# Fitting a nanobody to a sigma factor's loop and helices

A phenylalanine stood on a loop of our target, offering a binder both an aromatic ring to lean on and a backbone to hydrogen-bond with. The target was a sigma-70 family RNA polymerase sigma factor from Nitrospirota, possibly just one domain of it. The structures and every rise or fall in binding came from computation, and no experiment checked them.

The target sequence: MGVKEDIILANSVSAGDSKTCELFVDNYTDLVLSTVWKLSKTHCNYPARERVCSLVILQKQRKGPIYFTEDQCDECMDSYIWFFDFLKKKIKSYEGRNNCTLKTFVWSVVNSHSTYIEWLRWKYGRAY

The starting nanobody, numbered sequentially rather than by an antibody scheme: QVQLQESGGGLVQTGGSLRLSCKASGRAFSNLIVAWSRQAPGKQREFVASIINGLGMIYYSGSVKGRFTVSRDNAKETVYLQMNDLKPEDSAVYYCAAIENLRFFYTYEAYDYWGRGTQVTVSS

Predicted complex (target, then binder):
């Protein structure tokens, strides 16, 4: 899998193509879920012991479009959706420089301090 | 400004199926979150389902889970609601709604733009 194919995929996702957007979500769901799980340990407003975490339900829905119901934790659901919306915007700047793969680019965005600050601002509504 | 037009409503027997369509115009379709809600006479409006067009992620209310499916066609700028195993309690005017903000996309109060509705009647 080369950087050229990664650029084509990123452009197609940025253009809103349904099939490639679903592929993008499927490819990075595990990364985003692990990130949301880490954040939930210190930022969840619900007692974890009283609700089924949406991460468990999403792991069971690994084929086809991702869907949610009232059974999922709304905070984890909202964060999961936020990260993918954020990533979709960030991959517009992906150019494959220095043979950086899309996977490496997405990983670095998700794990960056600046992304965490943007997530905090979104979740709590102000400069942190 | 977003303009929404529902179609596909009608009369159907219990256990039957209908497919509703919501044509959206006025804003880029991939930036929209589109929802279906319904209202029976004398009852409160009820959230049915929504789809984030740009990501393909869907939310279903518990009352329709497993029976209704949402999908979209970007080229036609249309969102669909496939309704299967219909019951008399599904009878209502079905409304399409849209918003560009991800927050609270699973509640009808968050939606800014609304269609005029299409009637669904399920006979026993």

That phenylalanine was the target's F68. Beside its loop lay a greasy helical surface, including V25, M77, Y80, I81 and F84, bordered by the charged E22, D74, D78, D85 and K88. The nanobody met it with CDR2 (including positions 52–59), CDR3 (including 102–107) and some framework. Each trial made replacements in the nanobody and was compared with the parent, the best design so far.

## Trial 1: Y59→W, R103→I

Y59→W with R103→I was predicted to bind far worse. The binder's Y59 had rested against target F68, T69, E70 and M77 and hydrogen-bonded to E70's backbone, while R103 bonded to the backbone of target W122. Neither new side chain could be expected to copy those bonds, and no reliable pose emerged.

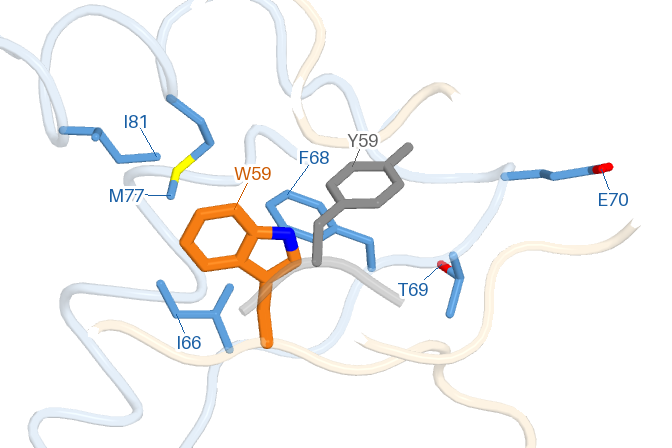
Y59→W beside target F68, T69, E70 and M77, with the old side chain gray, the new one orange and the target blue. The close-ups each come from a single predicted structure, whose polar contacts are dashed; a bond that most other predictions lack is treated as absent in the text.

## Trial 2: M57→D, L102→H, R103→F

Predicted binding fell sharply with M57→D, L102→H and R103→F. The binder's M57 had nestled among target V25, F68, Y80, I81 and F84. Burying a carboxylate there would probably be costly, though the other replacements may also have left the complex uncertain.

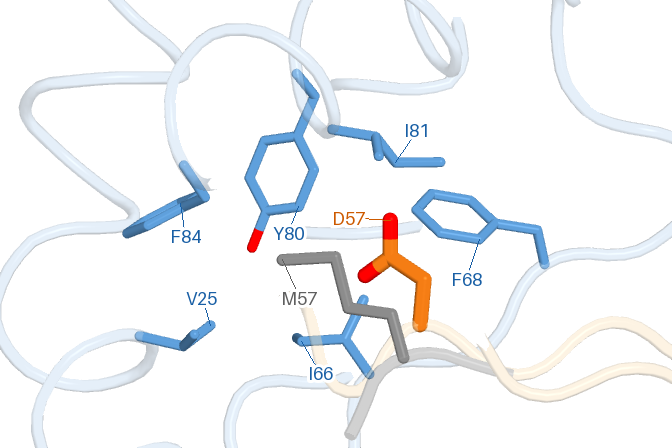
M57→D laid onto the parent's pose, among target V25, F68, Y80, I81 and F84.

## Trial 3: I58→A, F104→P

The pair I58→A and F104→P was also predicted to bind far worse, with no dependable pose. The binder's I58 had paired its backbone with target I66 and F68, which alanine could also do, and F104 had no lasting contact. The contacts alone did not explain the drop.

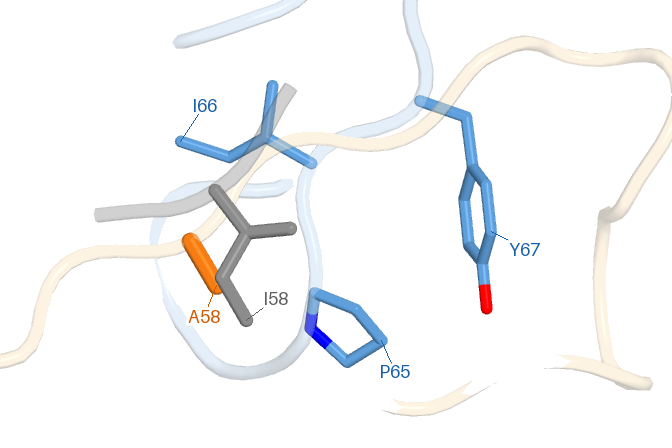
I58→A beside target P65, I66 and Y67.

## Trial 4: G54→L, L55→R, Y106→K

With G54→L, L55→R and Y106→K, modelled binding was much worse. In the parent, G54's backbone bonded to target K88, L55 touched F84 and D85, and Y106 lay on D74 and M77 while bonding to D78. Positive charges might seem to suit those aspartates, yet the variant found no convincing placement.

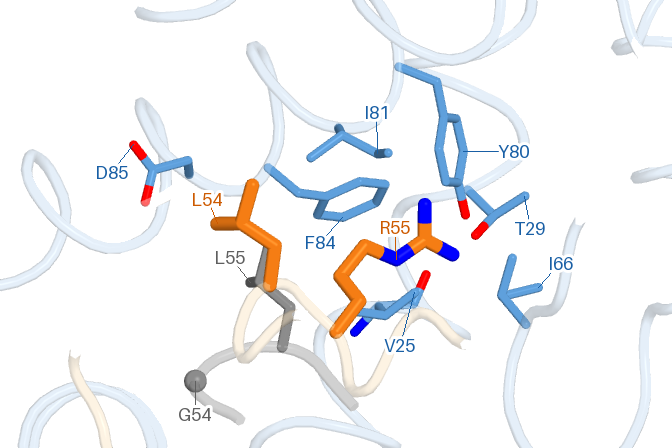
L55→R and G54→L laid onto the parent's pose, near target V25, I81, F84 and D85.

## Trial 5: G54→Y, L55→K, Y106→E

G54→Y, L55→K and Y106→E gave far worse predicted binding and no trustworthy pose. Glutamate at binder position 106 would face target D74 and D78, so repulsion was one plausible cause.

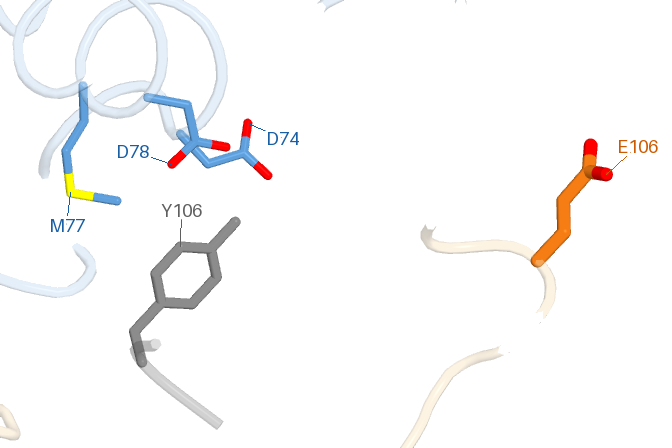
Y106→E laid onto the parent's pose, beside target D74, M77 and D78.

## Trial 6: N53→L, M57→I, Y106→N

The design carrying N53→L, M57→I and Y106→N was predicted to bind worse. Binder position 53 made no steady contact either way. I57 kept target F68, Y80 and I81 but gave up V25 and F84. N106 held none of tyrosine's contacts, and the binder's L102 and F105 left target I81, suggesting that CDR3 had loosened.

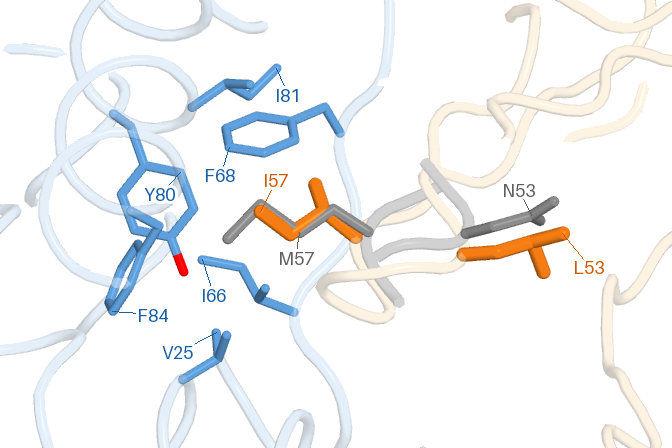
M57→I and N53→L, with target V25, F68, Y80, I81 and F84.

## Trial 7: I58→W, L102→K, F105→Y

A steep predicted loss followed I58→W, L102→K and F105→Y, and the pose could not be established. The binder's L102 and F105 had both covered target I81. Adding a charge and a hydroxyl there may have spoiled that nonpolar contact, or tryptophan may have crowded the target's loop.

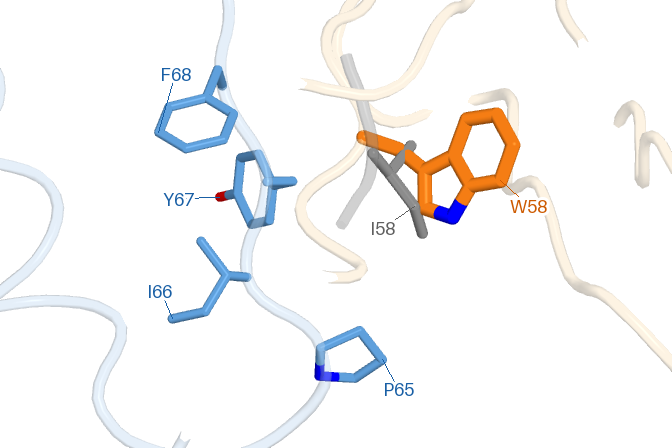
I58→W laid onto the parent's pose, against target P65, I66, Y67 and F68.

## Trial 8: I52→Q, G54→D

Together, I52→Q and G54→D were predicted to bind far worse. The binder's Q52 still touched target I81, and D54 formed a salt bridge with K88. However, the pose shifted, and the binder's I58 lost its backbone bond to target F68 while G62 gained one. A new salt bridge did not guarantee a better prediction.

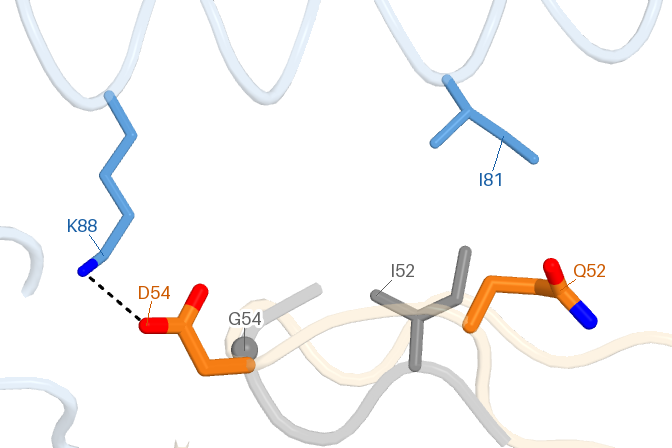
G54→D and I52→Q, with target I81 and K88.

## Trial 9: I52→P, L55→D, F105→M

For I52→P, L55→D and F105→M, computed binding was much worse, without a credible pose. Aspartate would put a charge where the binder's L55 had met target F84 and D85, and proline could have distorted CDR2.

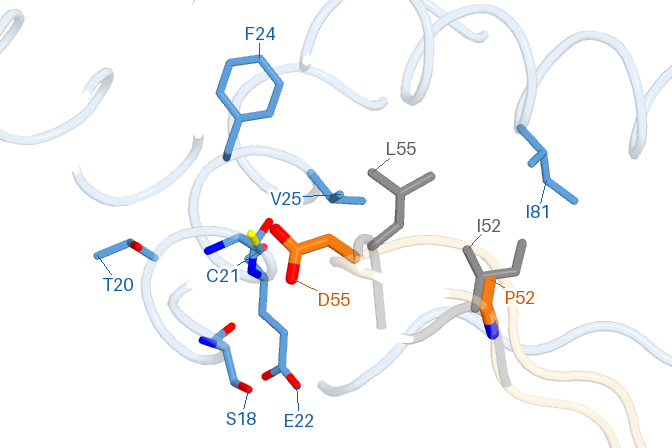
L55→D and I52→P laid onto the parent's pose, near target C21, E22, V25 and I81.

## Trial 10: G54→P, I58→N, R103→S

G54→P, I58→N and R103→S likewise came out far worse in prediction, with the placement unresolved. Proline would restrict the binder backbone that had bonded to target K88, and serine was probably too short to reach target W122.

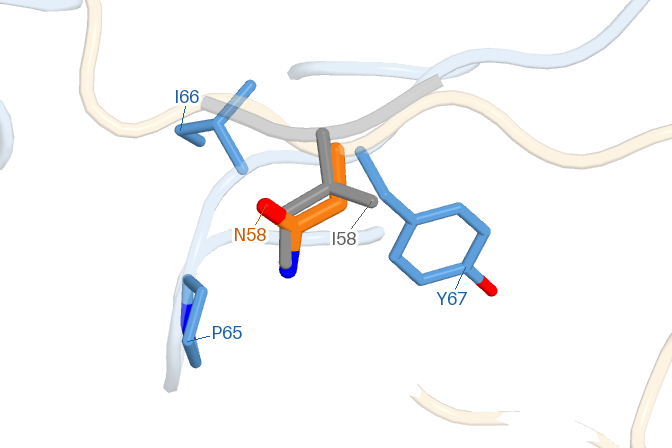
I58→N laid onto the parent's pose, beside target P65, I66 and Y67.

## Trial 11: G56→A, Y59→D, L102→R

Expected binding dropped heavily with G56→A, Y59→D and L102→R, and no firm pose remained. The binder's G56 had only grazed the target. Aspartate at 59 would remove a ring from target F68 and M77 and bring a negative charge near E70, a likely liability.

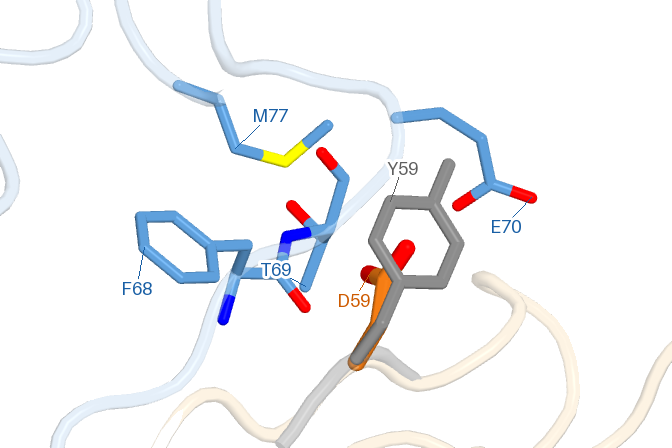
Y59→D laid onto the parent's pose, with target F68, T69, E70 and M77.

## Trial 12: M57→I, L102→I, T107→K

M57→I, L102→I and T107→K were predicted to bind better, and this design became the parent. The binder's I57 lay against target F68, Y80, I81 and F84, while L55 took over V25. I102 kept leucine's contacts with target I81 and D85, and K107 had no steady partner. The nonpolar surface stayed covered, but the contacts gave no clear reason for the gain. M57→I had also appeared in trial 6, so its companions evidently mattered.

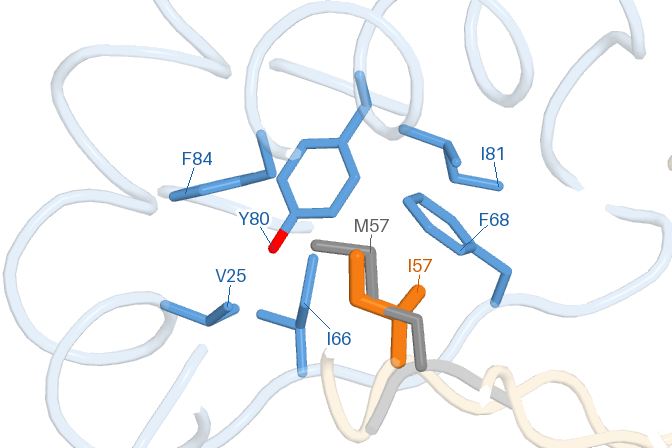
M57→I among target V25, F68, Y80, I81 and F84.

## Trial 13: Y59→F, I102→F

Against this new parent, Y59→F with I102→F was predicted to bind worse. The binder's F59 left target T69 and reached I66 and I81, while F102 added W82 and W122. Meanwhile, binder I57 lost its contact with target F68, and I58 its backbone bond there. The extra packing may have come at the expense of the hold on the loop.

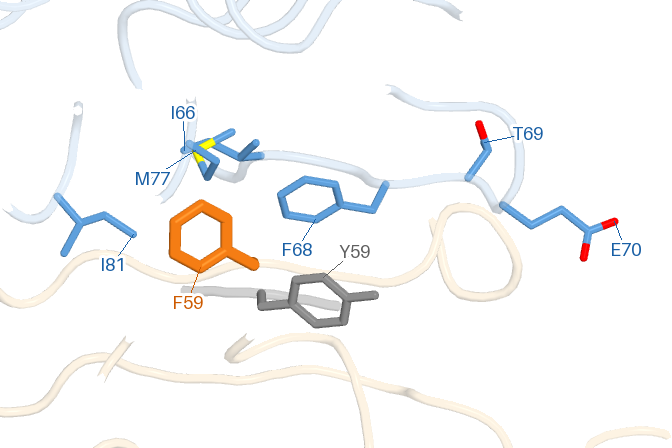
Y59→F with target I66, F68, T69, M77 and I81.

## Trial 14: L55→I, G56→K

The prediction for L55→I and G56→K was far worse binding, with no reliable pose. The binder's L55 had touched target V25 and F84, and G56 had brushed E22. Branching near the backbone, or the loss of glycine's flexibility, may have strained CDR2.

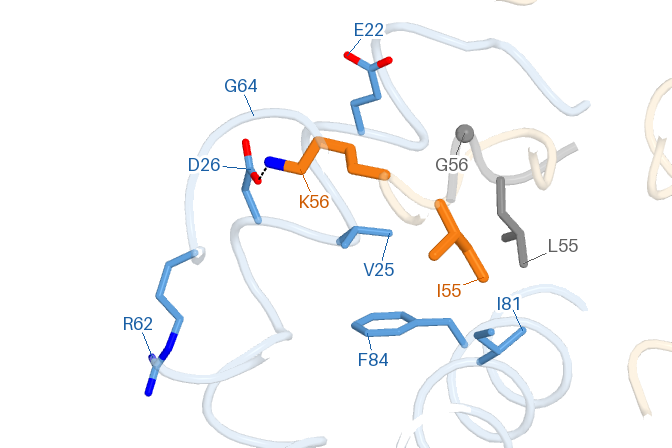
L55→I and G56→K near target E22, V25, D26 and F84.

## Trial 15: G54→E, I102→A

With G54→E and I102→A, the design was predicted to bind better and became the parent. Where glycine had scarcely reached target K88, the binder's E54 lay along it and formed a salt bridge, despite the like-charged D85 nearby. A102 only skimmed target I81, and binder Y59 regained its bond to E70's backbone. Glutamate's length may have let it reach K88 without the shift seen with aspartate in trial 8, though neither was tried alone.

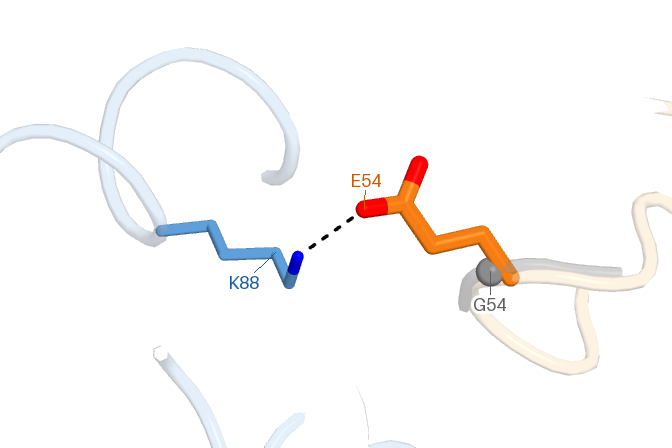
G54→E beside target K88.

## Trial 16: L55→G, Y59→I, A102→Q

Modelled binding worsened with L55→G, Y59→I and A102→Q. The binder's G55 lost target V25, and I59 exchanged F68, T69, M77 and the E70 bond for I66. Q102 bonded through its backbone to target W122, but the pose moved and binder I57 came off F68, which probably weakened the hold on the loop.

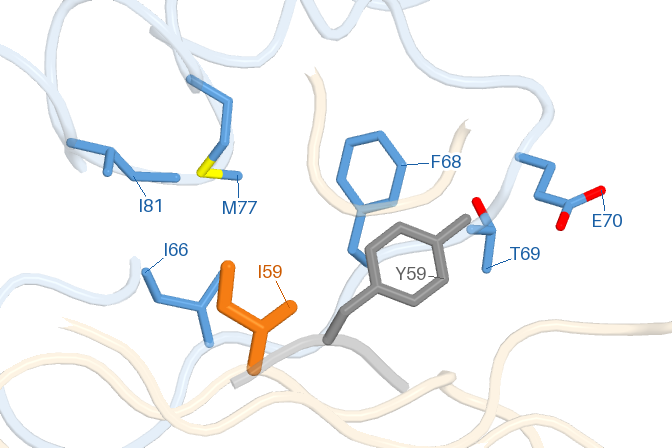
Y59→I with target I66, F68, T69, E70 and M77.

## Trial 17: I52→A, F105→Y, Y106→R

I52→A, F105→Y and Y106→R were predicted to bind far worse, leaving the complex uncertain. The binder's I52 and F105 had both rested on target I81. Arginine at 106 could complement target D74 and D78, but perhaps could not replace the ring against M77.

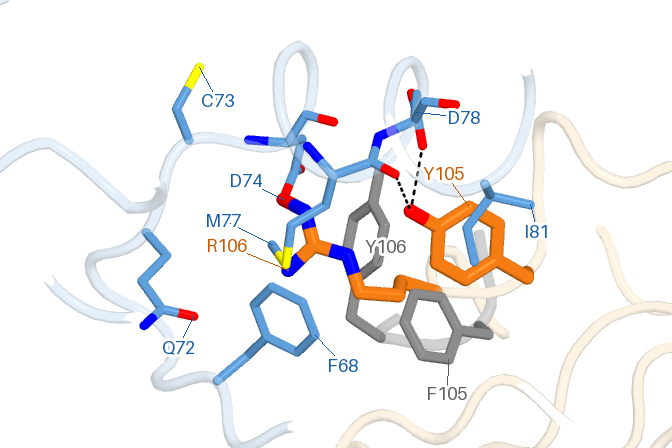
Y106→R and F105→Y near target D74, M77, D78 and I81.

## Trial 18: I58→T, Y59→M

Far worse binding was computed for I58→T with Y59→M. The binder's T58 lost both the contact with target Y67 and the backbone bond to F68. M59 kept tyrosine's neighbors but not its bond to target E70, and binder Y106 let go of D78. The loop and helix contacts seemed to depend on each other.

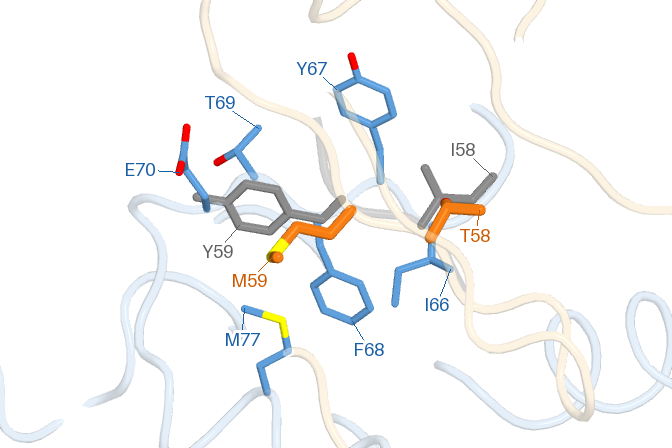
Y59→M and I58→T with target Y67, F68, T69, E70 and M77.

## The final design

The best design came from trial 15 and carried G54→E, M57→I, L102→A and T107→K. It was predicted to bind far better than the start, with a confidently modelled interface in which the binder's K107 now formed a salt bridge with target D74.

Its sequence: QVQLQESGGGLVQTGGSLRLSCKASGRAFSNLIVAWSRQAPGKQREFVASIINELGIIYYSGSVKGRFTVSRDNAKETVYLQMNDLKPEDSAVYYCAAIENARFFYKYEAYDYWGRGTQVTVSS

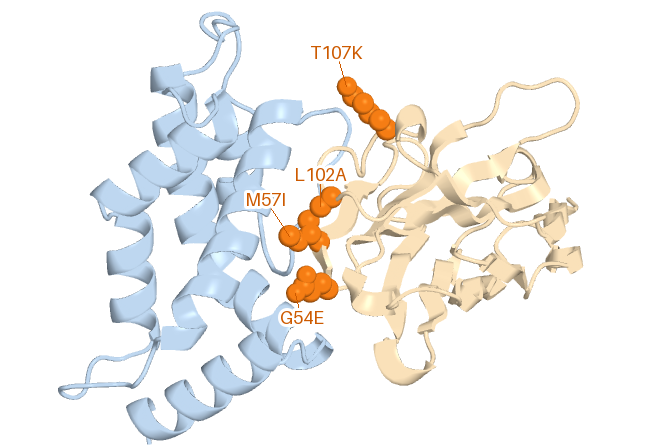
The final complex, with the target pale blue, the binder pale orange and the side chains that differ from the start as orange spheres.

## What this target wants

The predictions favored a firm hold on the target's loop, with binder I58 and Y60 resting on Y67 and pairing their backbones with F68. They favored nonpolar side chains over the helices: isoleucine at binder 57 against target F68, Y80 and I81, I52 and F105 on I81, and L55 on V25. Tyrosines suited binder positions 59 and 106, each combining a ring on target M77 with a hydrogen bond, to E70's backbone and to D78 respectively. Position 102 could be as small as alanine.

Charges were favored at the rim, where binder E54, R72 and K107 met target K88, E22 and D74. The predictions argued against charges on the greasy center, prolines in these CDRs, and replacing I58 or either tyrosine. Because replacements always came in groups, these preferences remained inferences rather than isolated effects.